Scientist: The target is a dinitrogenase iron-molybdenum cofactor biosynthesis domain-containing protein from Methanocella.

Target sequence: MKICVPMKSTMVHNHFGKASEFMLLMVEESKVVSRETIKNPGREKGAVLELMPAHGVTHVISGGMGERVKGIMRERNIVVVTGALGSIDNAVERFLKGELKPVEAPCCGENLCGKK

Starting minibinder: SIPLTPEEREFHRKHWRAYANKYGLQITKEEYDEHKRMYAQTAARAIRAGLVTREDLEKGAEKGFDLLMDAYDKLEQ

Predicted starting complex, target first:
Amino acid sequence: MKICVPMKSTMVHNHFGKASEFMLLMVEESKVVSRETIKNPGREKGAVLELMPAHGVTHVISGGMGERVKGIMRERNIVVVTGALGSIDNAVERFLKGELKPVEAPCCGENLCGKK
Amino acid sequence: SIPLTPEEREFHRKHWRAYANKYGLQITKEEYDEHKRMYAQTAARAIRAGLVTREDLEKGAEKGFDLLMDAYDKLEQ
Repeated sequence: MKICVPMKSTMVHNHFGKASEFMLLMVEESKVVSRETIKNPGREKGAVLELMPAHGVTHVISGGMGERVKGIMRERNIVVVTGALGSIDNAVERFLKGELKPVEAPCCGENLCGKK
Repeated sequence: SIPLTPEEREFHRKHWRAYANKYGLQITKEEYDEHKRMYAQTAARAIRAGLVTREDLEKGAEKGFDLLMDAYDKLEQ
């Protein structure tokens, strides 16, 4: 498992695509075994989205993420967790403990209930 | 960052608080205040640009935040 986290200093960034850097955390047996930081390429359309499969990313933990980017992550079988805030290390540990759940954003994804 | 009116600050503080309470955050006061500031800036800019409304953000912490993230992508493109 490799987790990508958008960075705001040592915190999870509120918005995935606006972070200047990402932390990549390699996880084995529910433990973080290594960390690296990569820069958001920023200038080229889709460059950040190509970075995820190129680095073998399987999971993203972010404060928030737009629906277009979530759609791309789904196409690439990358698990997205939103609503993570504060320290990156704490957010990752909470996820690994099952205290953060993958979030399918409730915006317009279901039509059975007549969502607003 | 953009300046906010006192009324704007209160609206976004209330909505941010509802969002933060939903996720049971284990974060420091400094981290909480920084995330609150980032949230208020994003929301105010998106509303002023006409990309979301206050009613949209009042639909609930989860839905309002997702709508805001979509709007923010458009705002900075």

Colleague: The structures and binding changes here are all computed predictions, not experimental observations.

Scientist: The binder's terminal Gln77 only grazes the target's Lys18. What does Q77M do to the strength of the complex?

Colleague: It is predicted to weaken it. The variant has no reliable pose, and so marginal a contact doesn't explain why. The starting design remains our reference, the best so far.

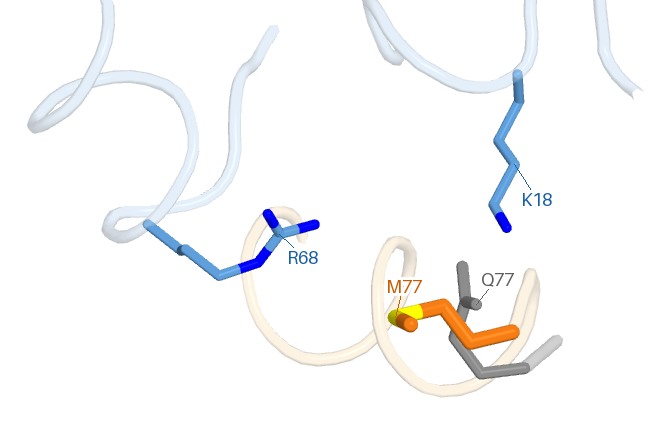
Q77M overlaid on the reference pose near target Lys18 and Arg68, with the old side chain gray, the new one orange and target residues blue. Each close-up shows one of several predicted models, with close polar atoms joined by dashes; the discussion ignores those that don't recur across predictions.

Scientist: Next come M38F, Y39F and K59E. Met38 rests against the target's Lys8 and Asn14, Tyr39 brushes that asparagine, and Lys59 has no lasting contact. Do you estimate that they improve, impair or maintain binding?

Colleague: They likely impair it, and no dependable pose emerges. A rigid ring at 38 may suit those polar neighbors poorly, but any of the three could be responsible.

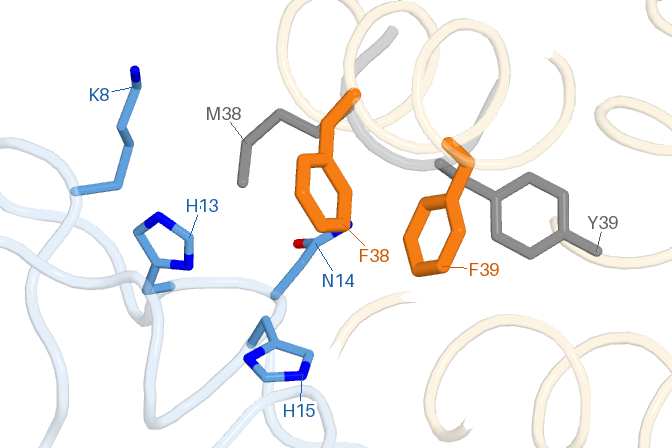
M38F and Y39F overlaid on the reference pose, with target Lys8, His13, Asn14 and His15.

Scientist: Take L25I, D70R and D73Y. Leu25 leans on the target's Leu85. Asp70 meets its Gly66 and Glu67, hydrogen-bonding to the latter's backbone, while Asp73 skims its Lys18 and Gly66. Is this variant going to bind worse?

Colleague: Yes, worse by prediction, with its placement uncertain. Arginine cannot accept a backbone hydrogen bond as aspartate can, which might matter, though that mutation isn't tested alone.

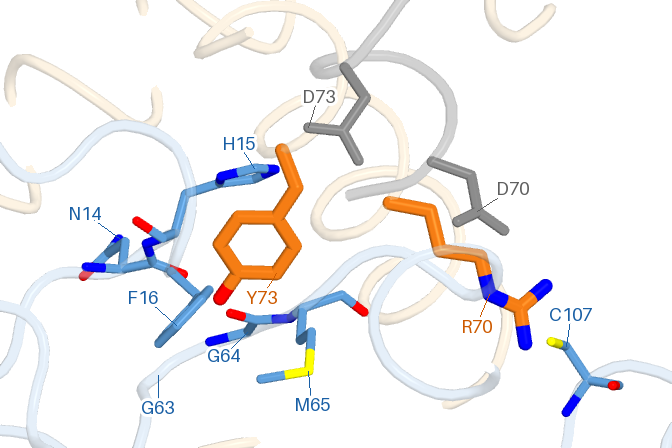
D73Y and D70R overlaid on the reference pose, with target residues including His15, Phe16, Gly64 and Met65.

Scientist: Tyr19 hydrogen-bonds to the backbone of the target's Gly63, Leu25 touches its Leu85, and Glu76 forms a salt bridge with its Lys18. Would Y19M, L25F and E76M tighten or loosen the grip?

Colleague: Loosen it, the prediction says, without settling on a pose. The methionines give up a hydroxyl and a charge, and phenylalanine adds bulk, so there are several possible causes.

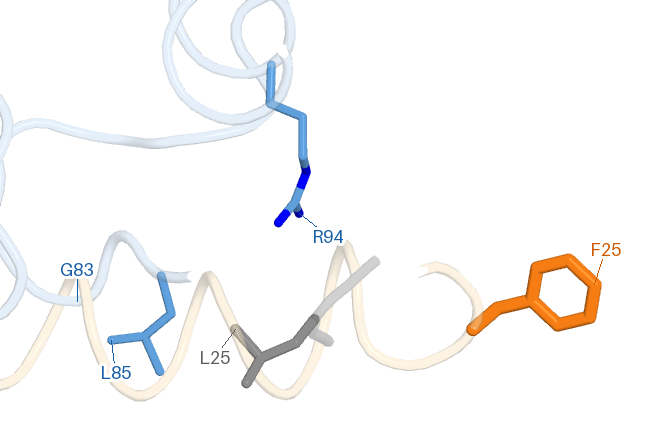
L25F overlaid on the reference pose, with target Gly83, Leu85 and Arg94.

Scientist: Glu62 sits in a binder loop with no regular target contact. Will E62Y let the binder engage more strongly?

Colleague: No, less strongly in the prediction. The pose is unreliable, and the contacts offer no explanation. We still have the starting design as the reference.

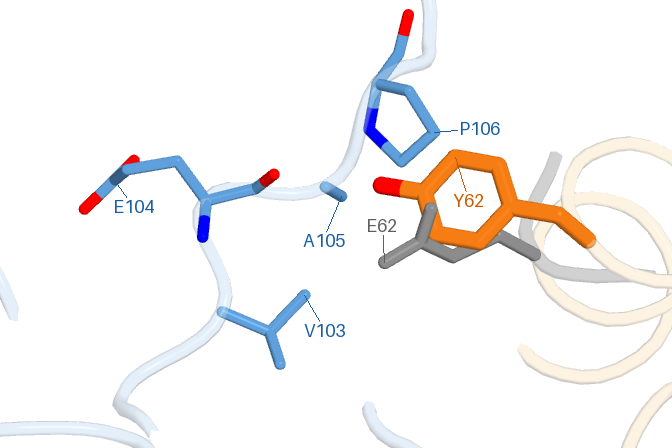
E62Y overlaid on the reference pose, with target Val103, Glu104, Ala105 and Pro106.

Scientist: Now E34I, M38E and Y72W. In helix 2, Glu34 lies against the target's Met11, and Met38 against its Lys8 and Asn14. In helix 4, Tyr72 touches its His15 and Lys18. Is binding stronger or weaker?

Colleague: Stronger, as computed, so this becomes the reference. The binder shifts, and its Asp70 leaves the target's Gly66. Ile34 keeps the Met11 contact, Glu38 forms a salt bridge with Lys8 and a hydrogen bond with Asn14, and Trp72 reaches Asn14, His15 and Lys18, with a backbone hydrogen bond to the last. Matching a hydrophobic residue to methionine and an acid to lysine plausibly helps, but the credit is shared.

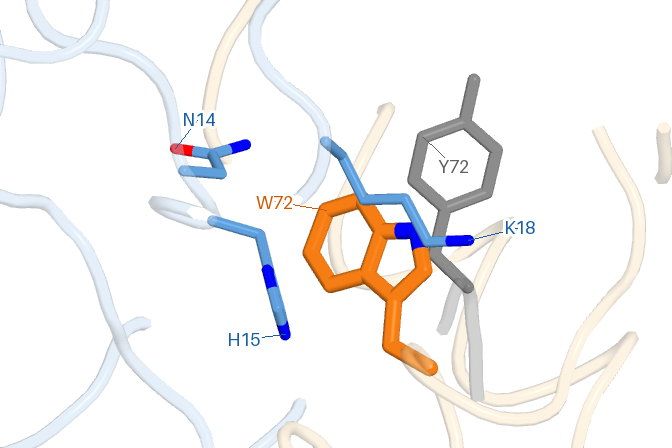
Y72W with target Asn14, His15 and Lys18.

Scientist: In this reference, Tyr23 touches the target's Val103 and Leu25 its Leu85. The binder's Met69 lies against target His15, Gly64 and Met65, with a backbone hydrogen bond to His15. What do Y23T, L25I and M69S do to the complex?

Colleague: They strengthen it in the prediction, and all three carry forward. Thr23 stays on Val103, while Ile25 only grazes Leu85 and Val103. Ser69 keeps its neighbors and hydrogen-bonds to His15 and the Gly64 backbone, so a small hydroxyl may fit well against that loop. The pose moves, bringing the binder's Tyr19 onto target Glu104 and Ala105, while Ile27, Glu31 and Glu38 give up some contacts. L25I also appeared in a weaker variant, so its company matters.

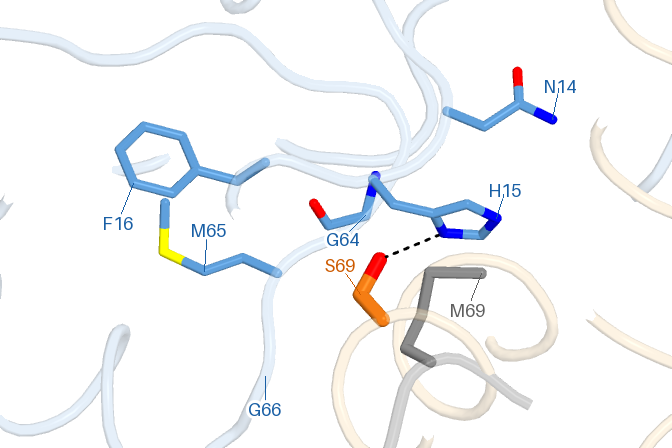
M69S with target residues including Asn14, His15, Gly64 and Met65.

Scientist: Gly24, in the loop after helix 1, makes a backbone hydrogen bond with the target's Arg94. What is your estimate for G24E: improved, impaired or maintained binding?

Colleague: Likely impaired, and greatly. The hydrogen bond survives, but no salt bridge appears. The binder's Ile27 and Glu31 regain contacts, while Tyr19 loses Glu104 and Ala105. Perhaps the loop needs a backbone shape that glycine adopts most easily.

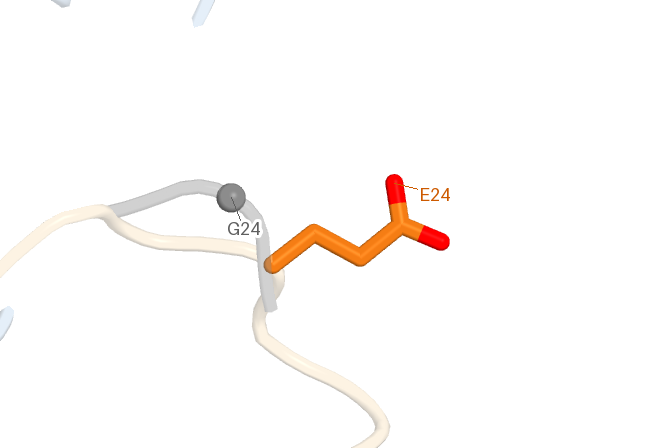
G24E, with no target residue close enough to be drawn.

Scientist: Glu38 now nestles against the target's His13, Asn14 and Lys18, and its salt bridge is with Lys18. Is the E38G variant going to bind worse?

Colleague: Yes, it is predicted to be far worse, with no trustworthy pose. This mutation comes alone, so position 38 appears important. Glycine removes both the charge and the packing, and may also destabilize helix 2.

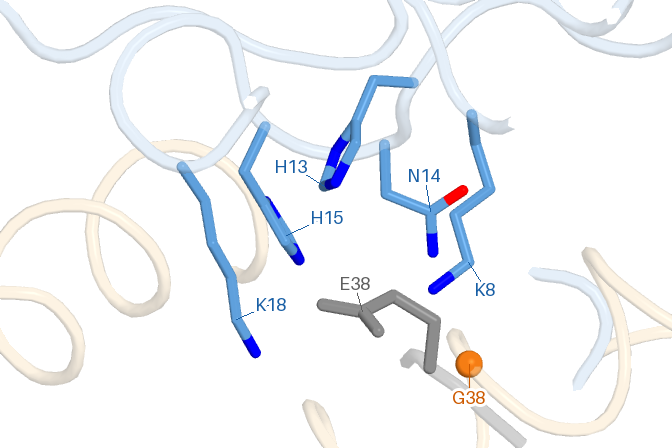
E38G overlaid on the reference pose, with target Lys8, His13, Asn14, His15 and Lys18.

Scientist: In helix 4, the binder's Gly64 has no persistent contact, while Phe65 touches target Asn14, Gly63, Leu85, Ala105 and Pro106. Would G64Q and F65M tighten or loosen the grip?

Colleague: Tighten it considerably, as modelled, making this the reference. Gln64 rests on Ala105 and hydrogen-bonds to its backbone. The binder's Met65 contacts Asn14, Gly63, Gly83 and Leu85, with a backbone hydrogen bond to His15, and its Glu62 reaches Pro102 and Val103. Flexible methionine may fit these loops better, and replacing glycine may steady the helix; the two effects can't be separated.

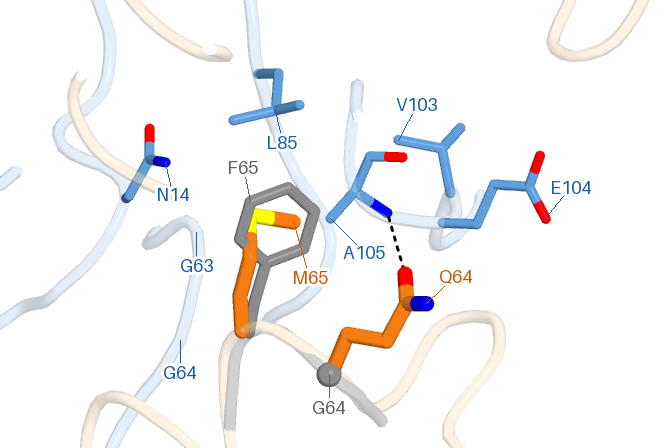
F65M and G64Q with target residues including Asn14, Gly63, Leu85 and Ala105.

Scientist: Consider K36Q, S69D and W72Y. Lys36 touches the target's Pro106 and pairs with its Glu110. Ser69 hydrogen-bonds to target His15 and the backbones of Gly64 and Met65, and Trp72 lies on its Lys18. Will the binder engage more strongly?

Colleague: No, the predicted binding is much weaker. Gln36 loses its partners, Asp69 hydrogen-bonds to the Phe16 backbone and touches target Met65, and Tyr72 stays on Lys18. The shifted pose puts the binder's Asp66 near the like-charged target Glu67 and pulls Tyr19 off its partners. Losing the salt bridge and serine's hydrogen bonds could both contribute.

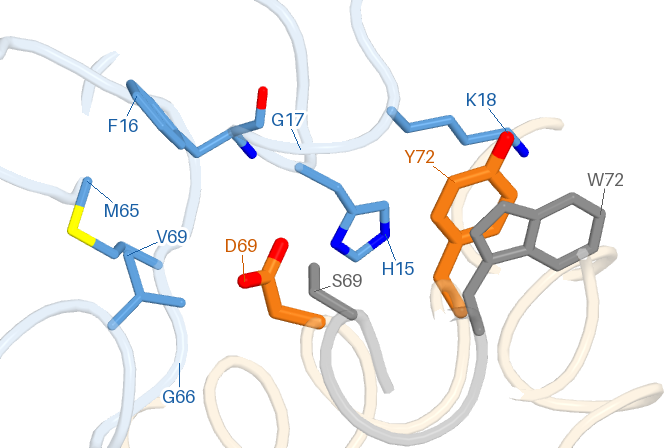
S69D and W72Y, with the old binder overlaid on the new pose and target residues including His15, Phe16, Lys18 and Met65.

Scientist: Ile25 only brushes the target's Leu85 and Val103. Which word fits binding with I25V, stronger or weaker?

Colleague: Neither; it is predicted to be about equal, so Ile25 stays. Valine still grazes Leu85, and the binder's Tyr19, His35 and Ser69 pick up contacts. In this pose, the missing carbon probably contributes little.

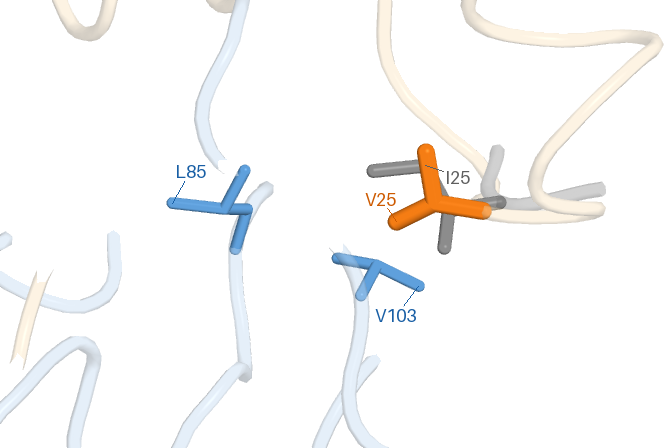
I25V with target Leu85 and Val103.

Scientist: Glu31 touches the target's Met11, Ile34 touches its Lys8 and Met11, and Glu76 currently has no stable partner. What do E31L, I34H and E76D do to the complex?

Colleague: They weaken it sharply in the prediction. Leu31 keeps Met11, but His34 merely skims Lys8, and Asp76 finds no partner. The binder moves, bringing Thr23 and Ile25 onto target Leu85 and taking Tyr19 off Glu104 and Ala105. Lost packing between position 34 and Met11 is one plausible cause.

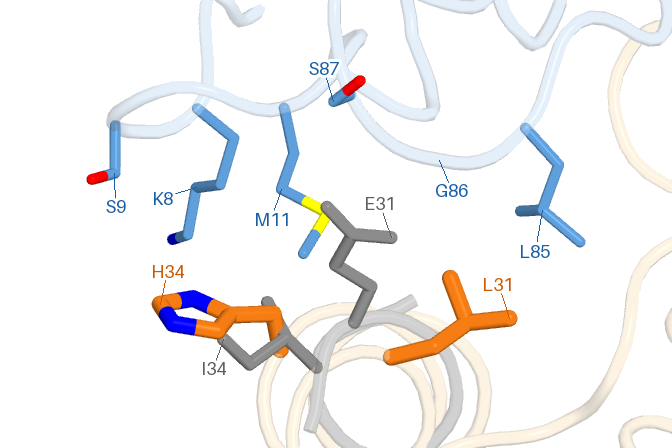
E31L and I34H with target residues including Lys8, Met11, Leu85 and Gly86.

Scientist: Now M65H and D70L, again with E76D at that unpartnered position. The binder's Met65 sits among target Asn14, Gly63, Gly83 and Leu85, with a backbone hydrogen bond to His15. Asp70 touches target Gly66 and hydrogen-bonds to the Glu67 backbone. Is binding improved, impaired or maintained?

Colleague: Likely impaired severely, and no convincing pose is found. Histidine is stiffer and more polar than methionine, and leucine's side chain cannot hydrogen-bond. Either could hurt, and E76D isn't ruled out.

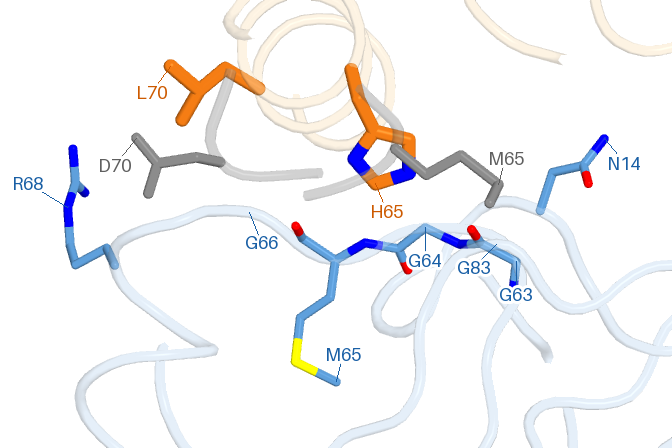
M65H and D70L with target residues including Asn14, Gly63, Met65 and Gly66.

Scientist: The binder's Trp16, in helix 1, started out against the target's Leu85 but has no consistent contact in the reference. Is the W16F variant going to bind worse?

Colleague: No, it is predicted to bind better and becomes the reference. Phe16 has no regular target contact either, so the effect seems indirect. The smaller ring may permit the shift that settles the binder's Ile25 against target Ala84, Leu85 and Arg94. Tyr19 leaves Glu104 and Ala105, suggesting that losing those contacts needn't explain the earlier declines.

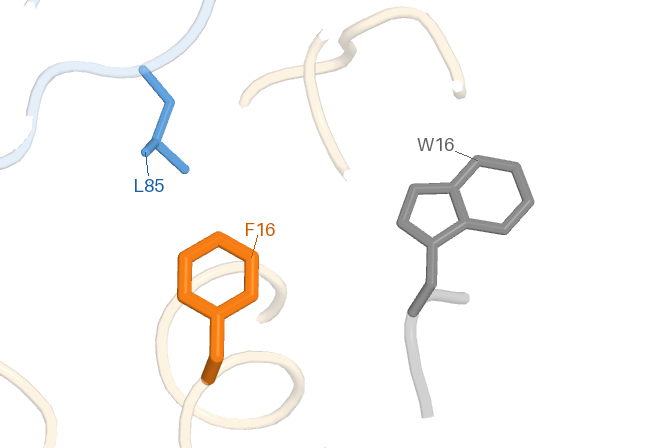
W16F near target Leu85, with the old binder overlaid on the new pose.

Scientist: Ala20 grazes the target's Leu85. Thr42, in helix 2, rests on its His15 and hydrogen-bonds to both His15 and Lys18. Would A20S and T42I tighten or loosen the grip?

Colleague: Loosen it greatly, by prediction. Neither new residue holds a contact, and the shifted binder loses Glu38's contact with target His13 and Glu76's with Arg43. Removing threonine's hydroxyl is the more obvious suspect, though A20S may contribute.

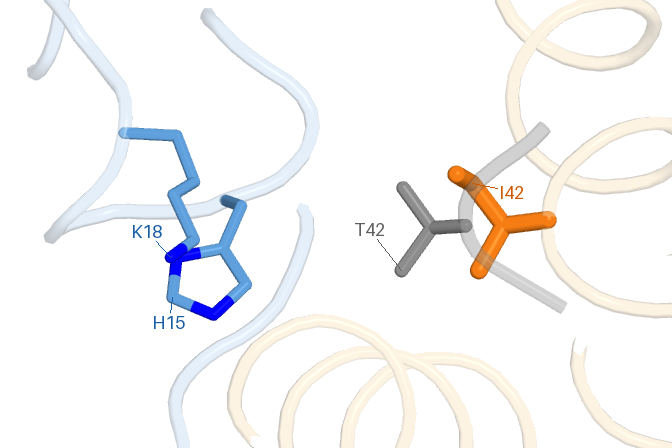
T42I with target His15 and Lys18.

Scientist: Which design is best overall?

Colleague: The one carrying W16F, Y23T, L25I, E34I, M38E, G64Q, F65M, M69S and Y72W. It has a confidently modelled interface and is predicted to bind far better than the start.

Its sequence: SIPLTPEEREFHRKHFRAYANKTGIQITKEEYDIHKREYAQTAARAIRAGLVTREDLEKGAEKQMDLLSDAWDKLEQ

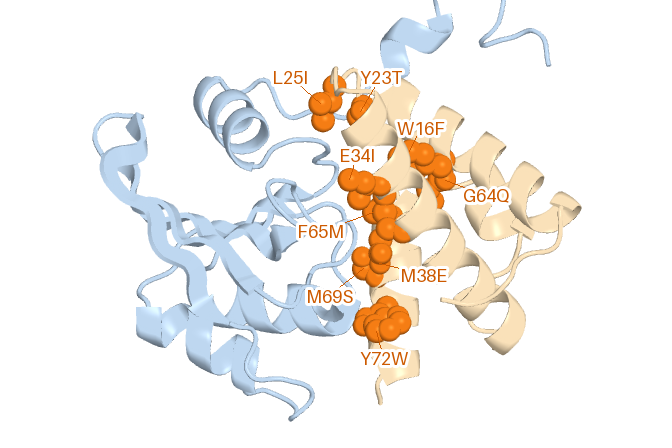
The final complex, with the target pale blue, the binder pale orange and side chains that differ from the start as orange spheres.

Scientist: So what does this target want from a binder?

Colleague: The predictions favor hydrophobic packing on the target's Leu85 and Met11, supplied by the binder's Ile25, Ile27 and Ile34 with help from Thr23 and Glu31. Around target Asn14, His15 and Lys18, they favor polar partners: His35 and Thr42 for hydrogen bonds and Glu38 for a salt bridge, with Trp72 lying against the lysine.

Along the target's Gly63 to Glu67 stretch, they favor a flexible methionine at binder position 65, a small serine at 69 and an aspartate at 70 to bond with the backbone. At the edges, the binder's Asp66 pairs with target Lys70, and Glu76 with Arg43. Many of these preferences come from grouped mutations or contacts alone, so they are tentative.

Single mutations give firmer guidance: the predictions favor phenylalanine over tryptophan at 16, and argue against glutamate at 24, glycine at 38, tyrosine at 62 and methionine at 77. More cautiously, avoid putting a charge at 69 or replacing the hydrogen-bonding side chains at 42 and 70 with hydrophobic ones.